The target was a response regulatory domain-containing protein from Pseudomonas, and the sequence used may represent a single domain of it. The site combined a largely hydrophobic helical face with neighbouring strands and loops that carried several charged residues.

Target sequence: MRSHVLVVEDDDILRWLMSEAVTHFGHRVTDCANADDALAALARLPNLALVITDVRMPGHMDGLGLAKAIWAEHPELPVIIVSGHSVFPPGFLPANARFIRKPCTLDILNSAIAELLPAH

Starting binder, an 82-residue minibinder: SNLTLAEQKDLVDTLENKVGQFAMLIDLANEFLAAAAADGNADPALVQRFKDALVEIKRNHKRTKKLLKRKEKEYRAALAAQ

The predicted pose of the binder on its target:
Amino acid sequence: MRSHVLVVEDDDILRWLMSEAVTHFGHRVTDCANADDALAALARLPNLALVITDVRMPGHMDGLGLAKAIWAEHPELPVIIVSGHSVFPPGFLPANARFIRKPCTLDILNSAIAELLPAH
Amino acid sequence: SNLTLAEQKDLVDTLENKVGQFAMLIDLANEFLAAAAADGNADPALVQRFKDALVEIKRNHKRTKKLLKRKEKEYRAALAAQ
């Protein structure tokens, strides 16, 4: 059964490309342009298995803020945070989170997703 | 025009994040296009969307890298003058 992944990215082109990459890996995708829409999607979509968000987003809530809001109500839901640089100390993210720094191959992105998705 | 040191650092960090995202997505798009070429059964409209997006992303990546280099130099100079 296909896992359902939520992609959060404010840039239309980047959002589309990320969503197509995740679809290419074999997952179902819902995408959102901002944190408010992502939280609304989580409330409506009971089987979301993973969230991928950019660390920097315009508005009231960045990717770290979104991750914290998600974990307040869904403490086991994995989150991948994507950034062009890393400033997080060791242990800052919980075990069900990954930080992806610097663009990576499809293999690196897919491996991060596979590490966080539950086994059958 | 005269940013504080903190604002200059934030601008540099923001540009580094964008350069990294553009580079990541260029690599993903190239891998998709290579797989589609090898397969021969890929949806032509989807392939064209990746090609069009790739042109735009490469242009933005190049411009952003140039801006980042300039702002890094300005930030280093401002630090040295402090």

All structures and effects on binding reported here came from computation, not experiment.

In the starting design, the binder's first helix ran from target Arg56 and His85, past target Leu14 and Leu17, to the target segment spanning Pro103 to Leu106. Its second helix lay against target Ile13, Trp16, Leu17 and Glu20. Each variant was built from and compared with the best design so far, termed the incumbent. All substitutions were in the binder.

Where Phe50 was changed to Asp, predicted affinity fell. On the second helix, the phenyl ring had rested against target Trp16, Leu17 and Glu20, whereas the variant could not be placed on the target with confidence. Aspartate probably fitted poorly because it withdrew nonpolar surface and brought a negative charge near target Glu20. The starting design remained the incumbent.

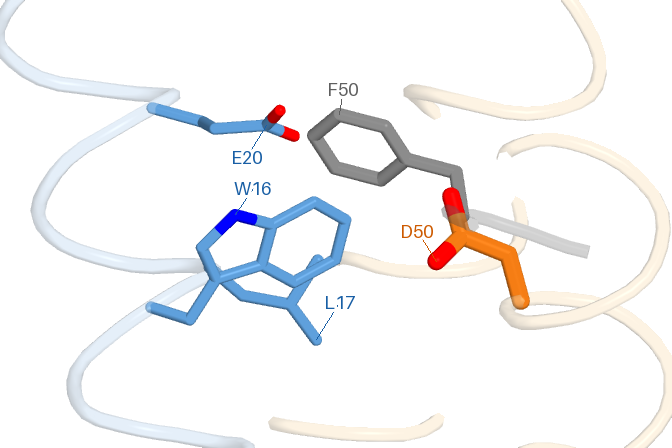
Phe50 to Asp beside target Trp16, Leu17 and Glu20, with the old side chain in gray, the new one in orange and target residues in blue. In every panel, a dashed line is a polar contact in that particular model; a bond that most other predictions lack is treated as absent in the text.

Asp27 to Asn with Phe50 to Tyr did essentially nothing to predicted binding. Binder Asp27 had lacked a steady partner, and Asn only grazed target Pro103. Tyr kept the contacts with target Trp16 and Leu17 but not Glu20, while binder Phe32 gained one with target Ala21. An uncharged ring apparently preserved the hydrophobic cover at position 50. Neither substitution was retained.

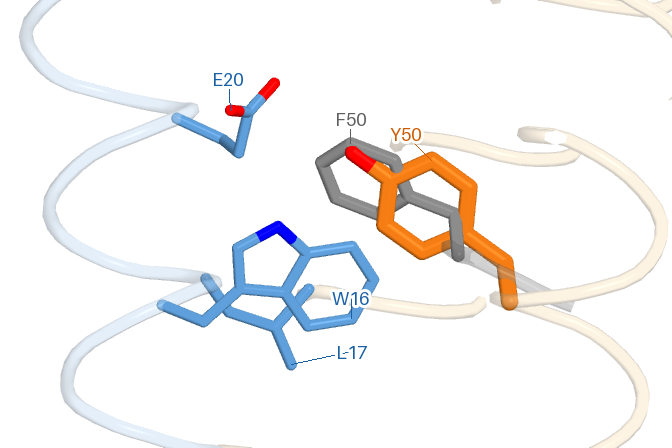
Phe50 to Tyr, shown with target Trp16, Leu17 and Glu20.

The effect of Arg49 to Trp was to reduce modelled binding. The arginine, on the second helix, had lain against target Trp16, and no reliable bound arrangement emerged after its replacement. A flexible, positively charged side chain can settle along an aromatic face, which a rigid indole may have been unable to do here. The incumbent stood.

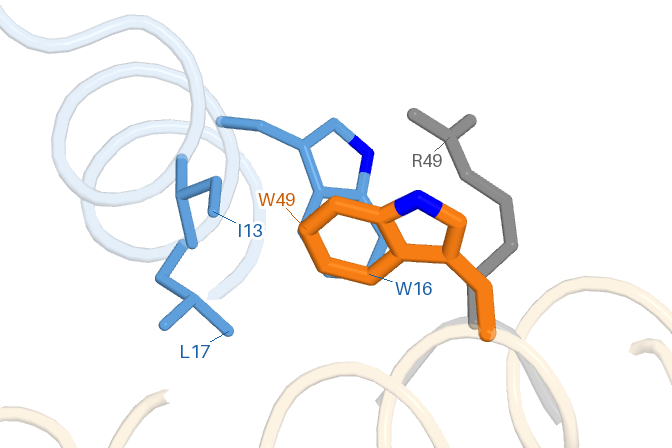
Arg49 to Trp, with the variant laid onto the earlier design's pose, near target Ile13, Trp16 and Leu17.

With Leu25 to Gln and Phe50 to Leu, the binder was predicted to hold the target more tightly. On the first helix, Gln25 kept the leucine's contacts with target Leu14 and Leu17, added Ile13 and formed a hydrogen bond to Asp11. Binder Leu50 touched only target Trp16, giving up Leu17 and Glu20. Elsewhere, binder Met24 gained target Leu14 and Met18, while binder Gln21 lost its hydrogen bond to target Glu9. Glutamine plausibly suited the border between hydrophobic and acidic surface, although the two substitutions could not be credited separately. This variant became the incumbent.

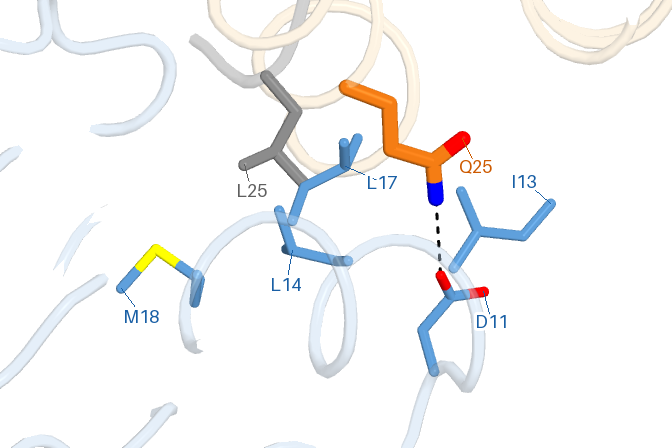
Leu25 to Gln among target Asp11, Ile13, Leu14, Leu17 and Met18.

Leu46 to Tyr registered as a gain in computed affinity. Both side chains contacted target Trp16 from the second helix. Farther away, binder Asn17 gained a hydrogen bond to the backbone of target Gly84, and binder Asp13 lost one to target His85. The contacts did not settle the cause, but a ring with a polar tip may have better matched the tryptophan and nearby target Glu20. Tyr46 was carried forward.

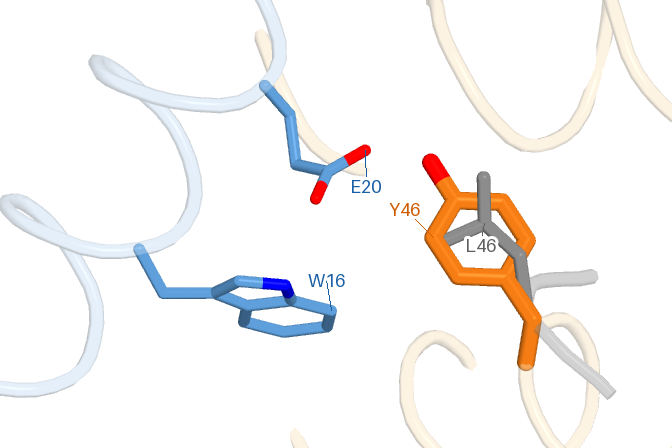
Leu46 to Tyr next to target Trp16 and Glu20.

When Tyr46 to His and Arg49 to Phe were made together, predicted affinity dropped. Both new rings still met target Trp16, but hydrogen bonds from binder Asn17 to target Gly84 and from binder Gln21 to target Asp11 disappeared, the glutamine turning to target Glu9. Surrounding the tryptophan with rings was evidently not sufficient. The result echoed the earlier aromatic replacement of Arg49, although His46 could also have contributed. The pair was set aside.

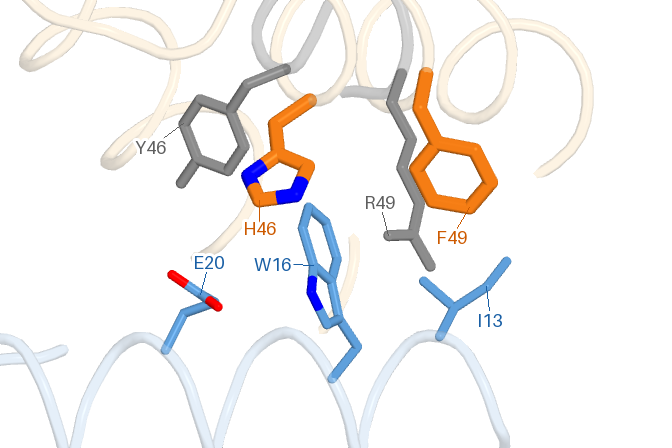
Tyr46 to His and Arg49 to Phe, with target Ile13, Trp16 and Glu20.

Relative to the incumbent, Thr14 to Ile with Gln25 to Thr made little difference to modelled binding. Binder Thr14 had no consistent contact in the incumbent's model, and Ile merely brushed target Arg56. The shorter Thr25 kept target Ile13 but lost Leu14, Leu17 and the hydrogen bond to Asp11. The glutamine's contacts therefore seemed dispensable, unless other changes, such as binder Ala53 meeting target Ile13, compensated. The incumbent was kept.

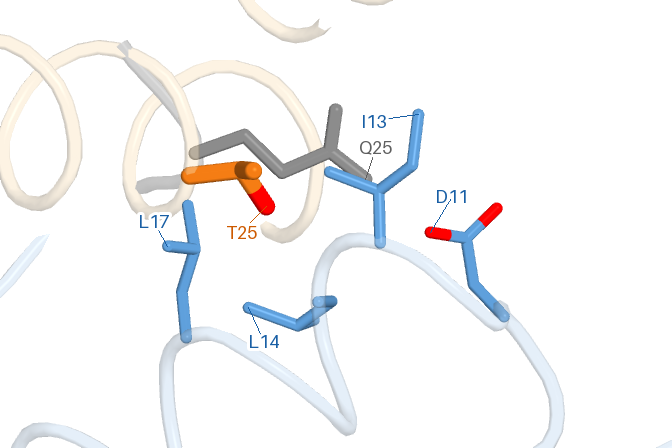
Gln25 to Thr, shown with target Asp11, Ile13, Leu14 and Leu17.

What Ile57 to Ser did was boost predicted binding by a large margin. On the second helix, the isoleucine had pressed against target Ile13, which serine scarcely reached, and binder Asp13 regained its hydrogen bond to target His85. These small changes did not explain so large an effect. One possibility is that the branched side chain had crowded target Ile13 and a smaller one let the helices seat better. The Ser57 variant became the incumbent.

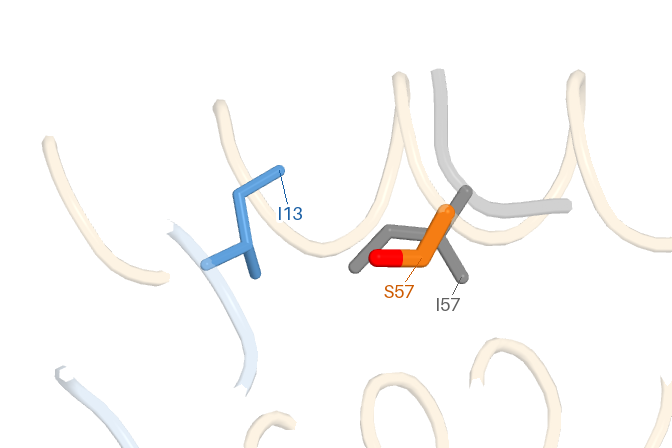
Ile57 to Ser opposite target Ile13.

With Phe22 to Tyr, the binder was expected to bind much as before. Neither ring made a lasting contact with the target from this first-helix position, so the added hydroxyl presumably had no partner there. Phe22 stayed.

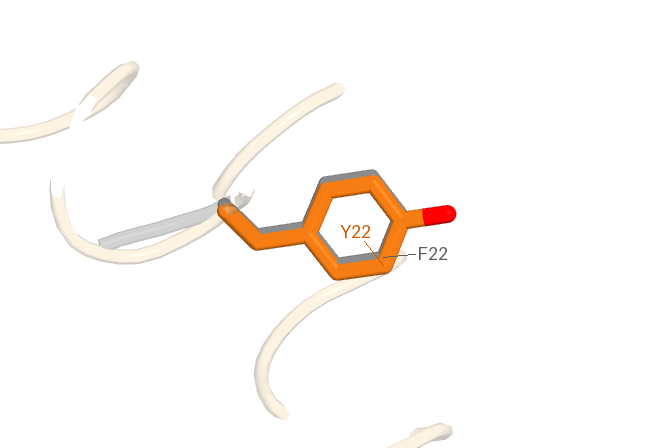
Phe22 to Tyr, with no target residue close enough to be drawn.

Gln21 to Gly together with Ala35 to Ile gave a predicted affinity gain. Glycine gave up the glutamine's hydrogen bond to target Asp11 and only skimmed target Leu14 and Lys102. Farther along the first helix, Ile35 lightly touched target His24 and Leu106, where alanine had made no steady contact. Binder Asn17 gained a hydrogen bond to target Asp54, while binder Asp13 and Glu16 lost theirs to target His85. Removing the glutamine may have let the helix settle differently, but its share was not isolated. Both substitutions were carried forward.

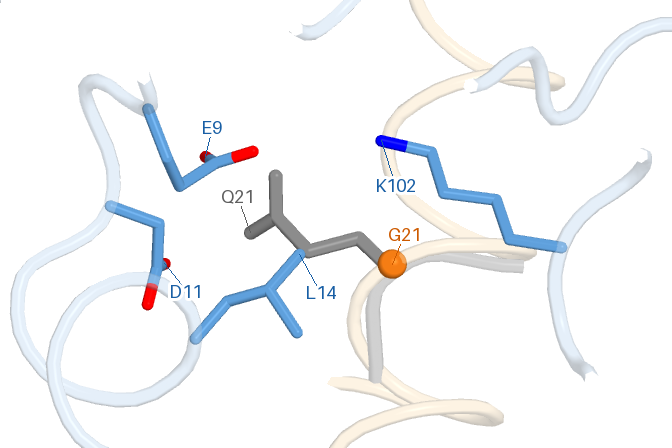
Gln21 to Gly near target Glu9, Asp11, Leu14 and Lys102.

Where Gly20 was changed to Gln, computed affinity was preserved. This first-helix glycine had been marginally in contact with target Gly84, Lys102 and Pro103. Glutamine rested more fully on the first two, while binder Glu16 lost contact with target His85. There was apparently room for a side chain but no net benefit from it, and Gly20 stayed.

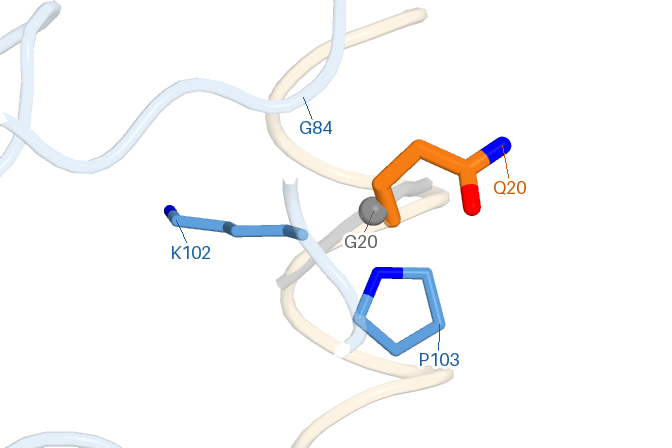
Gly20 to Gln beside target Gly84, Lys102 and Pro103.

The Glu56 to Leu variant did essentially nothing to predicted binding. Both residues leaned on target Ile13 from the second helix, and no other contact changed. The methylene groups of glutamate probably already supplied what nonpolar contact this position could offer. The substitution was not adopted.

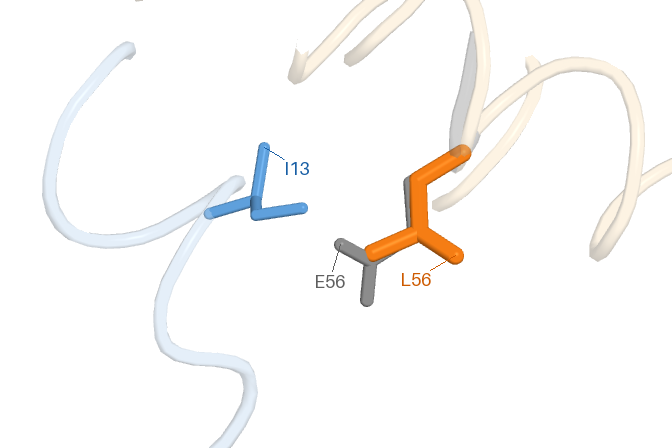
Glu56 to Leu next to target Ile13.

Ala23 to Ile, on the first helix, left modelled binding as it was. Alanine already sat against target Pro103, and isoleucine found no additional partner. A methyl group seemed sufficient for the proline ring, and the incumbent was unchanged.

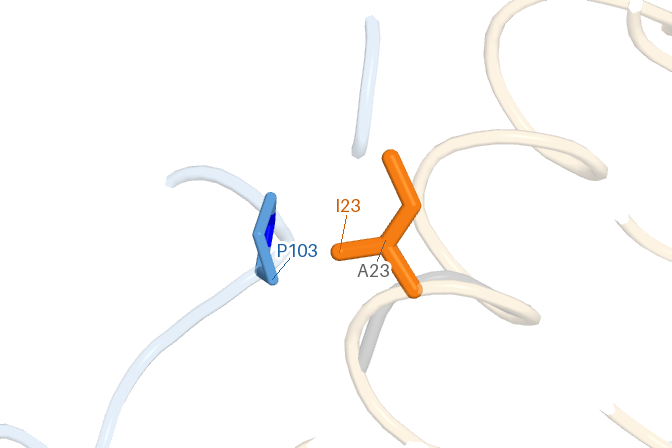
Ala23 to Ile opposite target Pro103.

With Glu31 to Ala, the binder was predicted to bind about as well as the incumbent. Alanine kept this first-helix position in contact with target Leu106 but lost the hydrogen bond to that residue's backbone, while binder Glu16 gained one to target His85. The lost bond was either worth little, as is common where water competes, or was offset. Glu31 was kept.

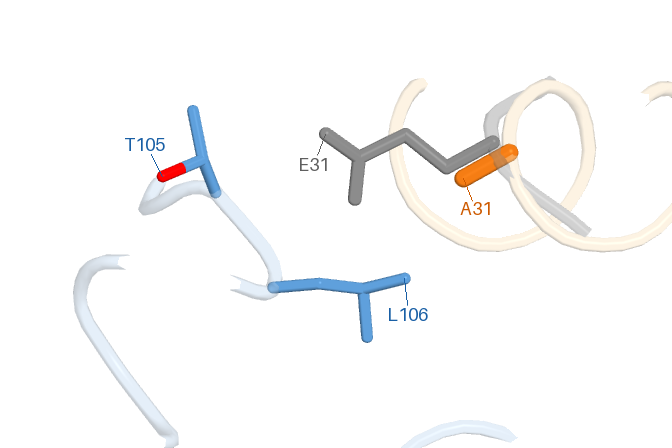
Glu31 to Ala, shown with target Thr105 and Leu106.

Gly20 to Glu registered as neutral for computed affinity. Like glutamine, glutamate made fuller contact than glycine with target Gly84 and Lys102, and here binder Glu16 gained a hydrogen bond to target His85. No salt bridge to the lysine appeared, which may explain why the complementary charge brought no advantage. The incumbent stood.

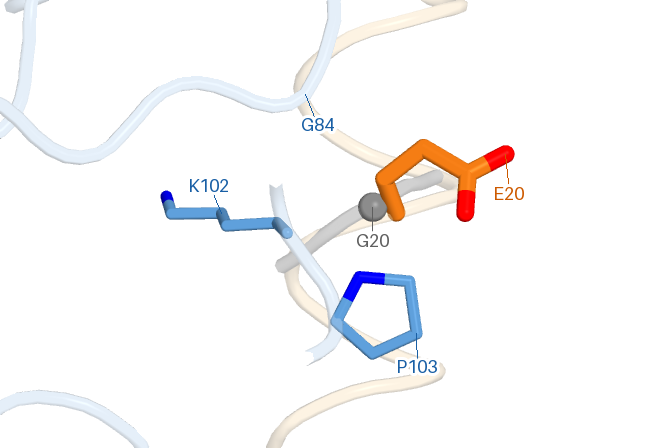
Gly20 to Glu beside target Gly84, Lys102 and Pro103.

When Asp13 to Glu and Thr14 to Tyr were combined, early in the first helix, predicted affinity held steady. Glu13 maintained the contact with target His85, whereas Tyr14 traded the threonine's hydrogen bond to target Arg56 for a glancing touch. A new salt bridge between binder Lys18 and target Asp10 may have balanced that loss. Neither substitution was retained.

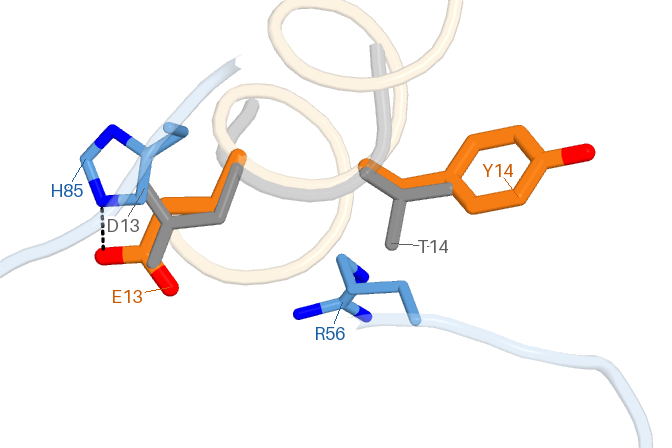
Asp13 to Glu and Thr14 to Tyr, with target Arg56 and His85.

Compared with the incumbent, Ile35 to Glu had almost no effect on modelled binding. Glutamate kept a faint contact with target His24 but not Leu106, and binder Glu31 lost its hydrogen bond to that leucine's backbone. Tolerance of such different side chains suggested a peripheral position. It also hinted, without proof, that Gly21 had mattered more in the earlier pair. Ile35 stayed.

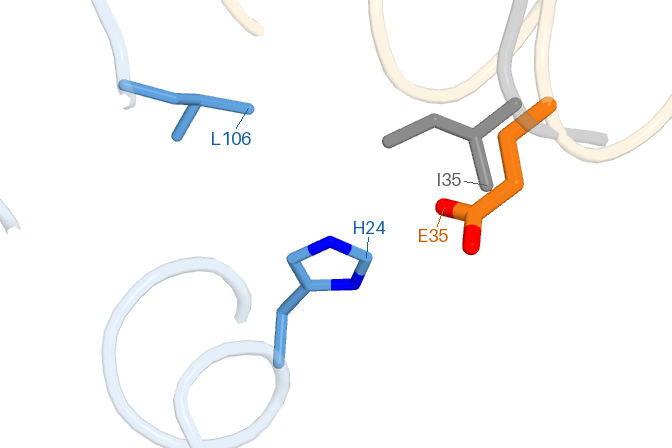
Ile35 to Glu near target His24 and Leu106.

Combining Gly20 to Glu with Ala23 to Ile left predicted binding where it was. As in the single variants, binder Glu20 lay against target Gly84 and Lys102, and binder Ile23 against target Pro103. Binder Asp13 and Glu16 both gained hydrogen bonds to target His85, without evident benefit. The two individually neutral substitutions showed no sign of cooperating and were not adopted.

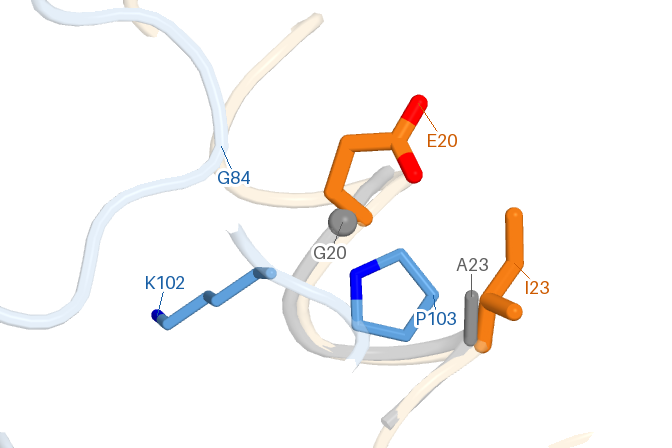
Gly20 to Glu and Ala23 to Ile, with target Gly84, Lys102 and Pro103.

With Asn17 to Glu, the binder was expected to hold the target about as tightly as before. The asparagine had contacted target Arg56 and formed hydrogen bonds to Asp54 and the Gly84 backbone. Glutamate kept the Arg56 and Gly84 interactions, added hydrogen bonds to target Ser83 and the His85 backbone, and formed a salt bridge with target Lys102. However, it also placed a negative charge beside target Asp54, and that repulsion plausibly cancelled the gains. Asn17 was kept.

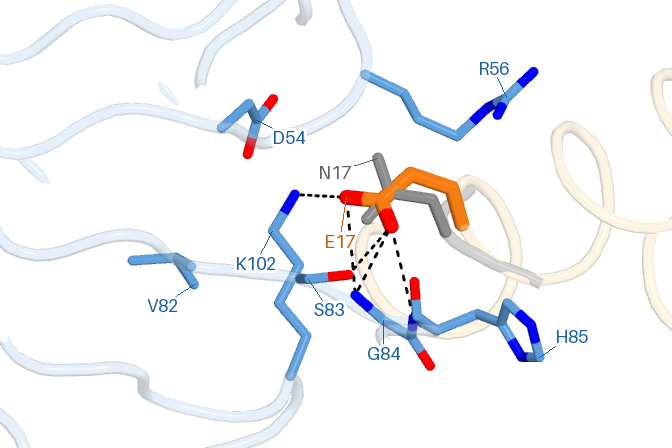
Asn17 to Glu among target Asp54, Arg56, Val82, Ser83, Gly84, His85 and Lys102.

The best design overall carried Gln21 to Gly, Leu25 to Gln, Ala35 to Ile, Leu46 to Tyr, Phe50 to Leu and Ile57 to Ser. Its interface was modelled with confidence, and its predicted binding was far better than that of the starting design.

Final binder sequence: SNLTLAEQKDLVDTLENKVGGFAMQIDLANEFLAIAAADGNADPAYVQRLKDALVESKRNHKRTKKLLKRKEKEYRAALAAQ

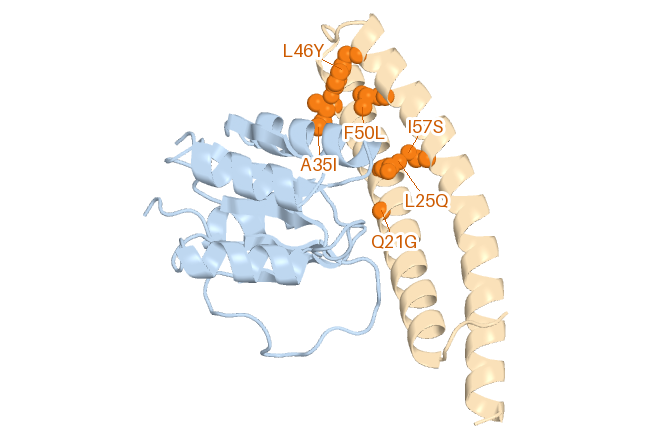
The whole final complex, with the target in pale blue, the binder in pale orange and side chains that differ from the start as orange spheres.

Taken together, the predictions favored a binder with a hydrophobic centre and polar edges. In the final model, binder Met24, Leu28 and Phe32, none of which was varied, covered the surface around target Leu14, Leu17, Met18, Ala21 and Leu106. Target Trp16 was best served by tyrosine at binder position 46, which in that model also formed a hydrogen bond to target Glu20, by arginine at 49, and by an uncharged, largely nonpolar residue such as leucine at 50. Opposite target Ile13, a small serine at position 57 was strongly preferred to isoleucine. Glycine at 21 and glutamine at 25 were also favored, although each arrived as part of a pair.

At the polar end of the site, binder Asp10 and Thr14 engaged target Arg56, and a neutral amide at position 17 linked target Asp54 and Gly84, with glutamate offering no net advantage. The replacements tried at binder positions 20, 22, 23, 31 and 56 brought no predicted benefit, even where they added contacts. The predictions argued against aspartate at position 50, branched bulk at 57, and an aromatic ring in place of Arg49, whether alone or alongside histidine at 46.